# Fitting a nanobody to a DUF5615 protein

The surface this nanobody covers is a helix bearing a phenylalanine among positively charged side chains, together with nearby loops, strands and helices. It belongs to a DUF5615 domain-containing protein from Cytophagales.

Target sequence: MKILLDENLHNKLKFRFPDHEVTTVRDMGWSGKRNGELMKLMIDYEFELLVTLDKGFDHQHNFNKYPIPVLVLKVKRSDYEYLLPLVSKIKAVLDSELSQGVTVILPD

Starting nanobody: QVQLVESGGGLVQPGGRLRLSCAASGFTVSADWMQWYRQSPGTERELVAAIQRSGSFLDYGDSVKGRFTISRDNAKTTVYLEMNSLKPEDTATYYCSANRGPTMYWGRGTQVTVSS

Backbone model:
């Protein structure tokens, strides 16, 4: 899968998914892009998934305007130590069929 | 034109040690990150270790933490993996990788076999 990690995710997270093509908003030079502009860039560059901490996607308002699936990680802190336990859950979701819309991953 | 060449693999007994090397060529600037991965037949490729250009940022897979050490020599564009207290579970093909921006480059791998 071609996956984009949002700019607020720790850059090391990309190395935990070697079976996928994973890059970051920062590595693409897209830092500070608004969600609509980011989605257009993702379509143009053929990204298949956005991974983010942004809870604004949880509400799914106007989400039908963004055909790329979004995976929202719910953590109390964005530090790598809080993201690392989610790696196995993310992998399990990536092995399943992702639908259009928002999928939420919890630390429990 | 980018090439990564691993070396130092082989057969070793449990409790033994090995040092892997990966020489990189064809980069116009030093790679940001260099990594070691491993894969056994029938398993996913997993992260073993990663090191950033400065050497200040590191990551290790849980199963090797405390036993393996990654290091790099930017002048030689080479990354190393010092492997201590080797176990049969460490038997795998070990792959070197390097990043330049969004692009990840891979070596062909070197075999490590831990068996009595």
């Amino acid at each position: 899968m071609k996956i984009l990690l949002d700019e607020n995710l720790h850059n090391k997270l990309k190395f935990r998914f070697p079976d996928h093509e994973v890059t970051t908003v920062r590595d693409m030079g897209w830092s500070g892009k608004r969600n609509g502009e980011l989605m257009k860039l993702m379509i143009d560059y053929e990204f298949e998934l956005l991974v983010t901490l942004d809870k604004g996607f949880d509400h799914q308002h106007n989400f039908n305007k963004y055909p790329i699936p979004v995976l929202v990680l719910k953590v109390k802190r964005s530090d790598y130590e809080y993201l690392l336990p989610l790696v196995s859950k993310i992998k399990a979701v990536l092995d399943s069929e992702l639908s259009q819309g928002v999928t939420v991953i919890l630390p429990d | 034109q980018v090439q990564l060449v691993e070396s130092g693999g082989g057969l070793v007994q449990p409790g033994g040690r090995l040092r892997l090397s990966c020489a990189a060529s064809g980069f116009t600037v030093s790679a940001d990150w260099m990594q070691w991965y491993r894969q056994s037949p029938g398993t996913e490729r997993e992260l073993v270790a990663a090191i950033q250009r400065s050497g200040s940022f590191l990551d290790y897979g849980d199963s090797v933490k405390g036993r393996f050490t990654i290091s790099r020599d930017n002048a030689k564009t080479t990354v190393y993996l010092e492997m201590n207290s080797l176990k049969p579970e460490d038997t795998a093909t070990y792959y070197c990788s390097a990043n330049r921006g969004p692009t990840m480059y891979w070596g062909r791998g070197t075999q490590v076999t831990v068996s009595s």

All structures and binding outcomes here come from computation, and none from measurement. Residues are numbered sequentially along each chain, without an antibody numbering scheme.

At the start, the binder's Trp33, Gln35, Leu47 and Met104 surround the target's Phe15. Binder Asp59 pairs with target Arg16, while framework residues cover target Pro18. Each candidate is built from the best design so far and compared with it.

## CDR2 and the CDR3 contacts

Q: What does R53S do to a CDR2 position where arginine has no lasting contact with the target?

A: Predicted affinity increases, and the change is kept. Ser53 makes no lasting contact either, so the contacts do not explain the gain.

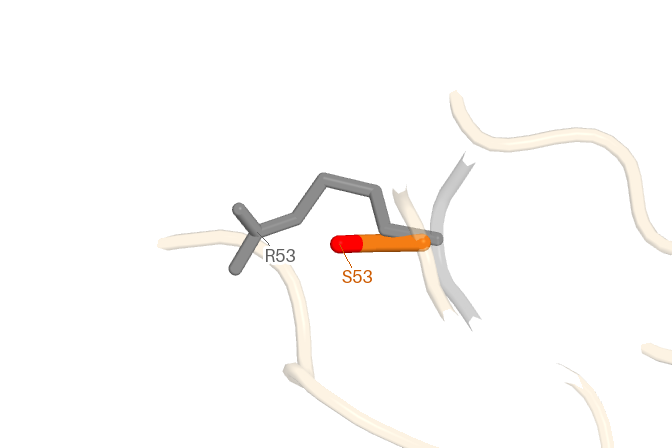
R53S has no target residue near enough to draw; in the close-ups, old side chains are gray, new ones orange and target residues blue. In every panel, a dashed line is a polar contact in that particular model; the text counts only contacts that most of the models share.

Q: In CDR3, Pro102 rests against the target's Thr23 and Met28. How does P102F fare?

A: It is inferior by the score, so proline stays. Phe102 keeps the contact with Met28 but loses Thr23, suggesting that the large ring fits this patch less well.

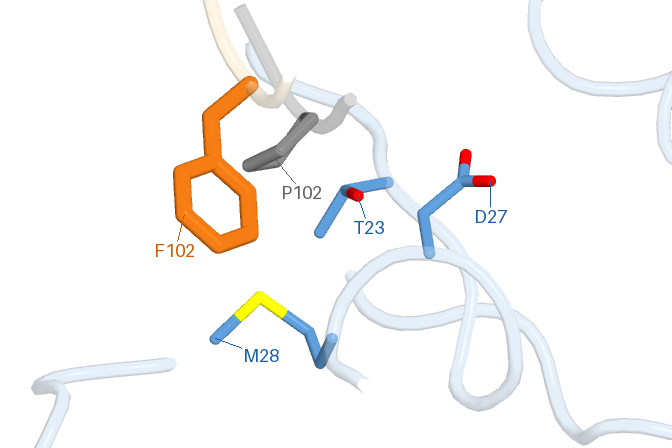
P102F with target Thr23, Asp27 and Met28.

Q: Also in CDR3, Met104 touches the target's Phe15. What happens with M104F?

A: The change is predicted to boost binding and is carried forward. Phe104 meets both Lys14 and Phe15 of the target, and binder Ala50 now touches Phe15 too. The ring's reach and flat face may let it cover more of the helix.

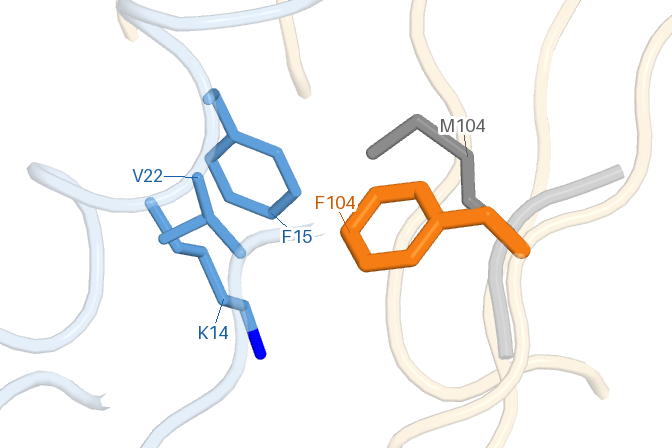
M104F with target Lys14, Phe15 and Val22.

Q: Binder Pro102 now lies against target Thr23, Asp27 and Met28. What about P102L?

A: Predicted affinity decreases sharply, and the candidate is dropped. It has no reliable modelled position on the target. Proline's rigidity may help shape CDR3 in this particular sequence, though there are no contacts to confirm that.

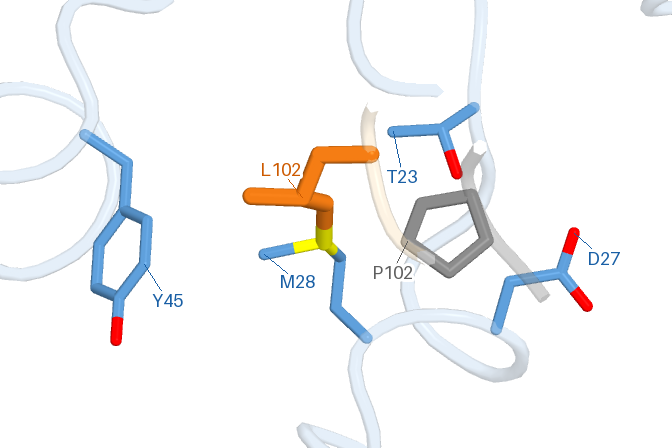
P102L with target Thr23, Asp27, Met28 and Tyr45.

Q: Ser56 in CDR2 has no stable target contact, while Phe104 meets target Lys14 and Phe15. What does S56T/F104R do?

A: Predicted affinity is about unchanged, and neither change is kept. Thr56 stays out of contact, and Arg104 only grazes target Lys14, Phe15 and Pro18. Binder Trp106 gains contact with Pro18 as Ala50 loses Phe15, so gains and losses may cancel.

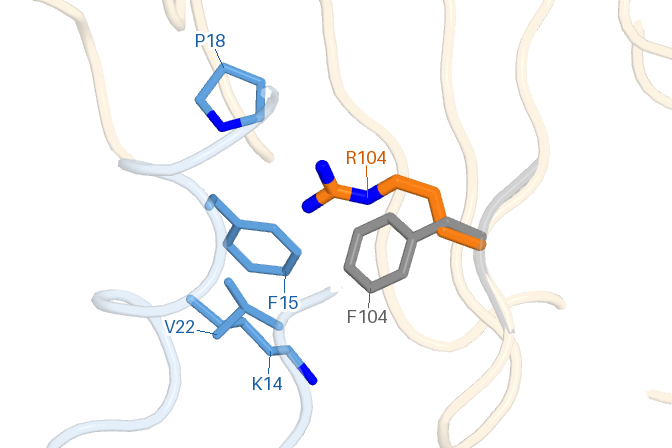
F104R with target Lys14, Phe15, Pro18 and Val22.

## Along the target helix, from Lys12 to Arg16

Q: In CDR2, Leu58 has a backbone hydrogen bond to target Lys12, and Asp59 touches Lys12, forms a salt bridge with Arg16 and hydrogen-bonds to Tyr80. What follows from L58D/D59W/F104Y, which also alters the binder's ring beside target Lys14 and Phe15?

A: The candidate is far inferior by the score and is set aside. No dependable complex emerges. Losing the salt bridge is a plausible cause, but the three changes cannot be separated.

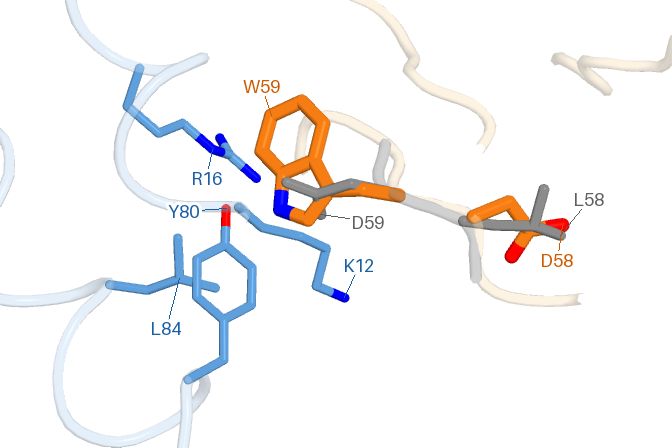
D59W and L58D, laid onto the earlier design's pose, with target Lys12, Arg16, Tyr80 and Leu84.

Q: Ala50 in CDR2 touches target Phe15, and Asn99 in CDR3 brushes target Lys14 and Phe15. How does A50E/N99F compare?

A: It is predicted to diminish binding greatly and is discarded. Its placement on the target is uncertain. A charge beside the nonpolar Phe15 ring, extra bulk at binder position 99, or both could be responsible.

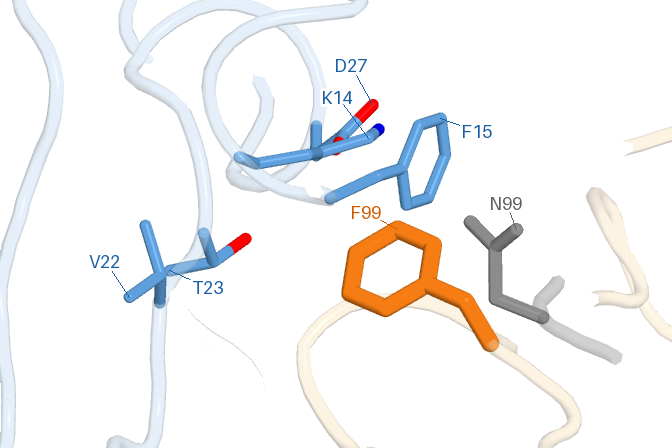
N99F with target Lys14, Phe15, Val22, Thr23 and Asp27.

Q: Gln35 in CDR1 sits against target Phe15. What is the effect of Q35E?

A: Predicted affinity decreases steeply, so glutamine stays. The binder no longer settles into a convincing position. Glutamate is nearly the same shape as glutamine, which points to the cost of burying a negative charge against a nonpolar ring.

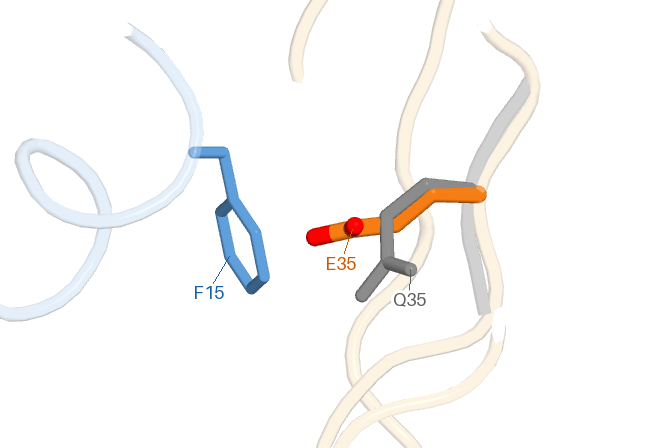
Q35E, laid onto the earlier design's pose, with target Phe15.

Q: Binder Asp59 contacts target Lys12, Arg16 and Tyr80. What happens when D59N turns its acid into an amide?

A: The candidate is much inferior by the score, and aspartate is retained. No trustworthy binding arrangement is found. Asparagine preserves the size but removes the charge, so the salt bridge to Arg16 probably matters a great deal.

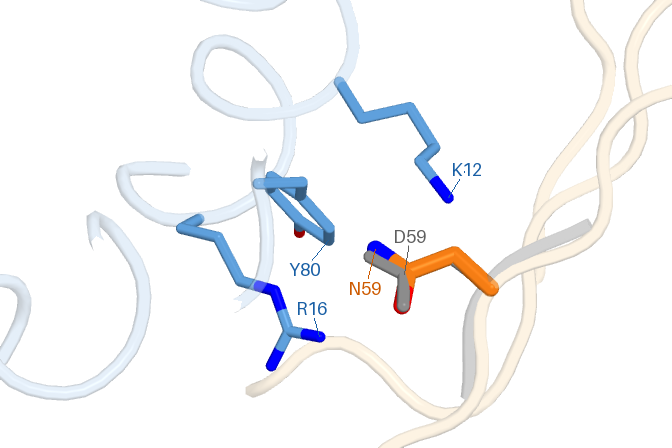
D59N, laid onto the earlier design's pose, with target Lys12, Arg16 and Tyr80.

Q: Trp33 in CDR1 lies against target Lys12 and Phe15. What does W33S do?

A: The two designs are about level by the score, and the change is not adopted. Ser33 only skims Phe15, but binder Phe57 picks up target Lys12 and binder Trp106 picks up target Pro18. These contacts may make up for the missing ring.

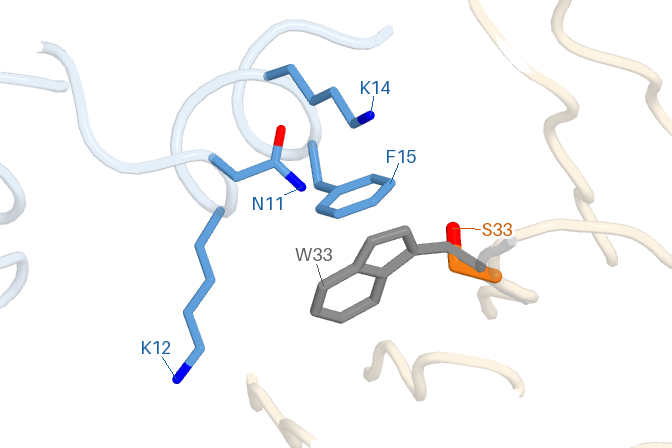
W33S with target Asn11, Lys12, Lys14 and Phe15.

Q: Binder Phe104 spans target Lys14 and Phe15. How does F104L, another hydrophobic option, perform?

A: It is predicted to diminish binding markedly, so phenylalanine remains. Leu104 holds no lasting target contact, and binder Ala50 loses Phe15. The short, branched leucine may lack the reach of methionine, phenylalanine or arginine.

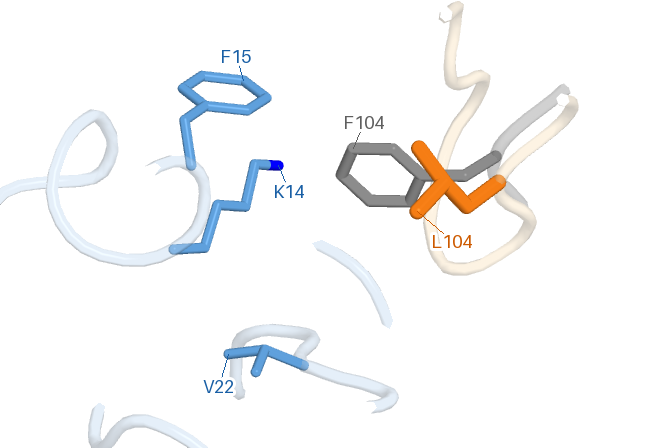
F104L with target Lys14, Phe15 and Val22.

Q: Ala31 in CDR1 and Phe57 in CDR2 have no stable target contacts, while Phe104 touches target Lys14 and Phe15. What comes of A31F/F57P/F104R?

A: Predicted affinity decreases, and none of the changes is kept. Phe31 and Pro57 do not engage the target, and Arg104 lightly brushes its Lys14, Phe15 and Pro18. Binder Trp33 shifts from target Lys12 to Lys14 and Asp27. Lys12 also trades its packing with binder Asp59 for Leu58, and binder Pro102 loses Asp27. Since F104R is tolerated alongside S56T, the other two changes are the likelier causes.

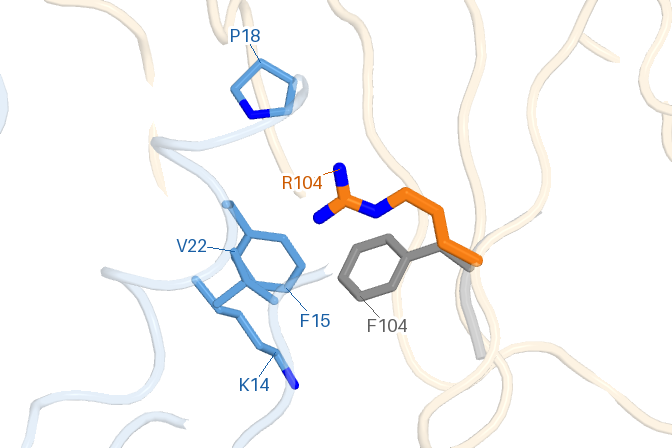
F104R beside target Lys14, Phe15, Pro18 and Val22.

## Around target Phe15 and Met28

Q: In CDR1, Trp33 touches target Lys12 and Phe15, and Gln35 also meets Phe15. What does W33Y/Q35I bring?

A: The pair is superior by the score and joins the best design so far. Tyr33 and Ile35 both contact Phe15. Binder Phe57 gains target Lys12 and Phe15, and binder Asn99 hydrogen-bonds to target Lys14, while the binder's Leu47 and Ala50 lose Phe15. Isoleucine may suit the nonpolar ring, and tyrosine may leave room for Phe57, but neither can be credited alone.

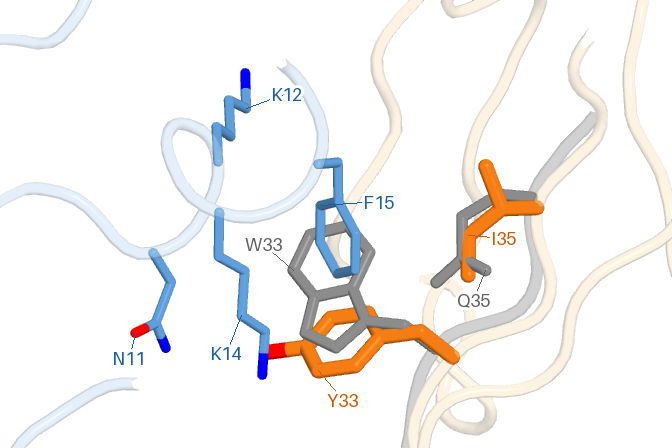
W33Y/Q35I with target Asn11, Lys12, Lys14 and Phe15.

Q: Asp32 in CDR1 and Gln52 in CDR2 make no lasting target contact, and Pro102 meets target Thr23, Asp27 and Met28. How does D32F/Q52D/P102L fare?

A: Predicted affinity increases, and all three changes are carried forward. Leu102 nestles among target Lys2, Thr23, Met28 and Phe47, while Phe32 and Asp52 stay out of contact. Binder Ala50 regains target Phe15, and binder Phe104 moves from Phe15 to target Glu21.

Leucine seems suited to this partly hydrophobic patch, yet P102L alone fares very poorly in the earlier design. Its effect evidently depends on its companions or on the intervening CDR1 changes, in a way the contacts do not reveal.

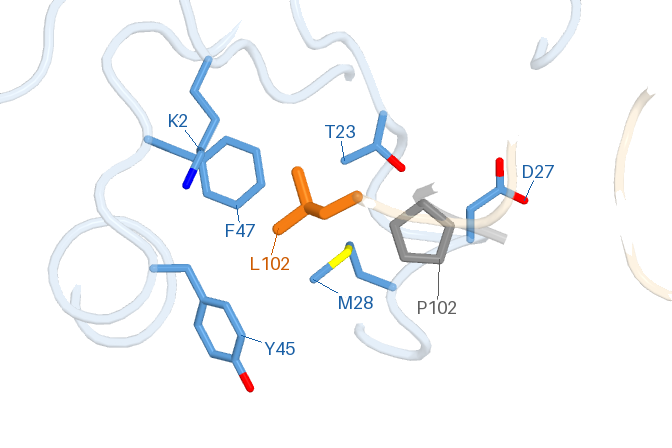
P102L with target Lys2, Thr23, Asp27, Met28, Tyr45 and Phe47.

Q: Leu58 in CDR2 now only grazes target Lys12. What does L58K do?

A: It is predicted to diminish binding severely and is dropped. Lys58 has the same faint contact, while binder Tyr33 loses a hydrogen bond to target Asn11. Repulsion from the positively charged helix is possible, but the local contacts hardly explain so large an effect.

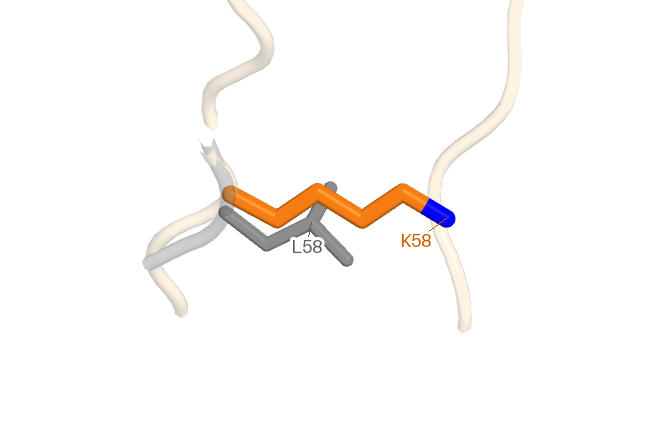
L58K, with no target residue near enough to draw.

Q: Binder Ile35 rests against target Phe15. What happens with its isomer, in I35L?

A: The candidate is far inferior by the score, so isoleucine stays. Leu35 still touches Phe15, but binder Ala50 loses that ring and binder Phe104 loses target Glu21. Moving the side chain's branch point may disturb how the surrounding residues fit.

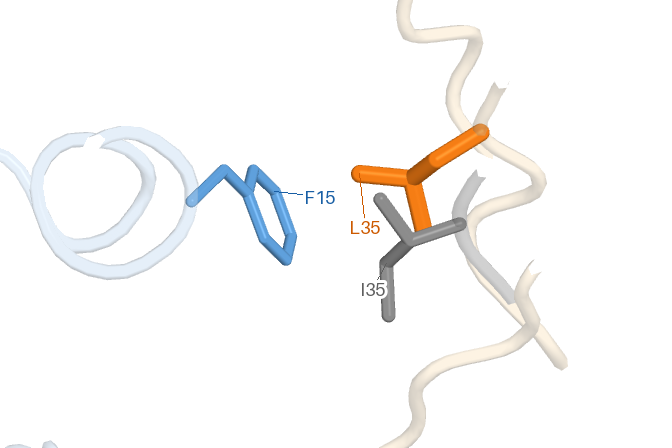
I35L with target Phe15.

Q: Binder Tyr33 now hydrogen-bonds to target Asn11 and Asp27 and lies against Lys14 and Phe15, while binder Asn99 hydrogen-bonds to Lys14. What is the result of Y33G/N99G?

A: Predicted affinity decreases greatly, and both side chains are retained. The candidate cannot be placed reliably on the target. Two glycines remove the side-chain hydrogen bonds and may loosen the backbone. With serine tolerated at position 33 in an earlier design, the loss cannot simply be pinned on the missing ring.

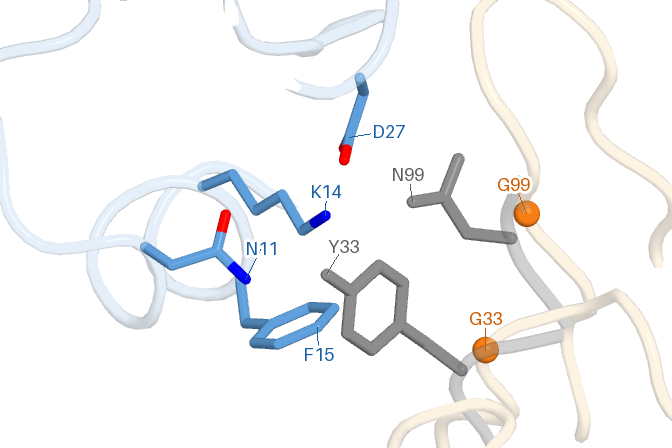
Y33G/N99G, laid onto the earlier design's pose, with target Asn11, Lys14, Phe15 and Asp27.

Q: Ala50 in CDR2 touches target Phe15. How does A50P compare?

A: Predicted binding is essentially unchanged, and alanine stays. Pro50 keeps the Phe15 contact, although binder Tyr60 loses its backbone hydrogen bond to target Arg16. A compact, nonpolar residue appears sufficient here.

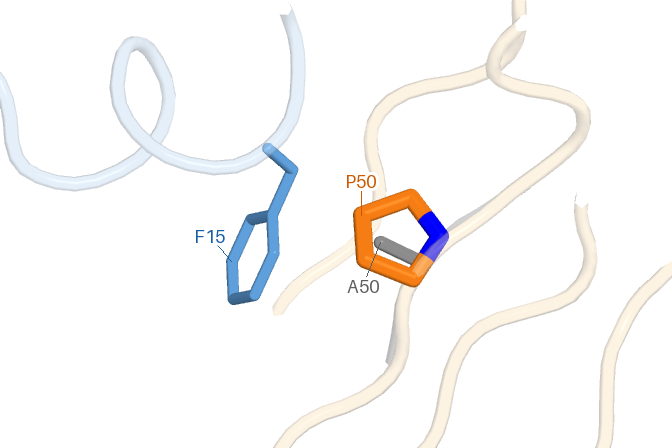
A50P with target Phe15.

## The whole interface

The best design overall carries D32F/W33Y/Q35I/Q52D/R53S/P102L/M104F and is far superior to the start by the score, with a confidently predicted interface.

Final sequence: QVQLVESGGGLVQPGGRLRLSCAASGFTVSAFYMIWYRQSPGTERELVAAIDSSGSFLDYGDSVKGRFTISRDNAKTTVYLEMNSLKPEDTATYYCSANRGLTFYWGRGTQVTVSS

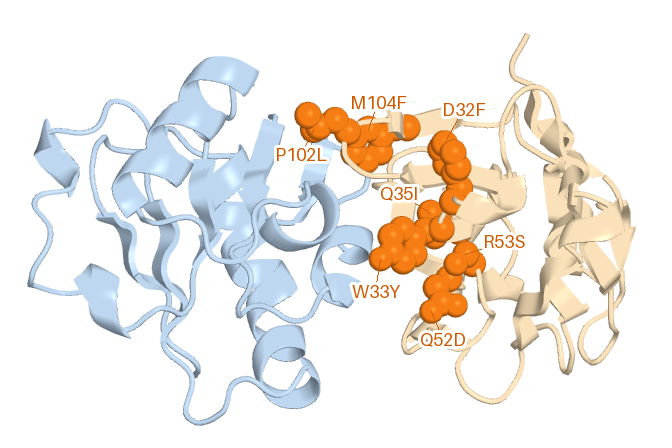
The final complex, with the target pale blue, the binder pale orange and side chains that differ from the start as orange spheres.

The predictions favor a close-fitting, uncharged pocket around target Phe15, formed by the binder's Tyr33, Ile35, Leu47, Ala50 and Phe57. Shape appears to matter as much as hydrophobicity: position 35 takes isoleucine over leucine, while position 50 accepts alanine or proline. Next to this pocket, the framework's Tyr37, Arg45 and Trp106 cover target Pro18, though no candidate tests them.

Around the pocket, the predictions favor polar partners. The clearest is a negative charge at binder position 59, facing target Arg16. Hydrogen bonds from binder Tyr33 to target Asn11 and Asp27, and from binder Asn99 to target Lys14, probably add support. In CDR3, phenylalanine is preferred to methionine or leucine at 104, and Leu102 covers target Met28 and Phe47, but is favored only in the company of other changes.

The predictions argue against placing an acid beside target Phe15, neutralizing binder Asp59, putting lysine at binder position 58, or stripping binder positions 33 and 99 to glycine together. Even conservative swaps at 35, 59 and 104 can carry a large predicted cost.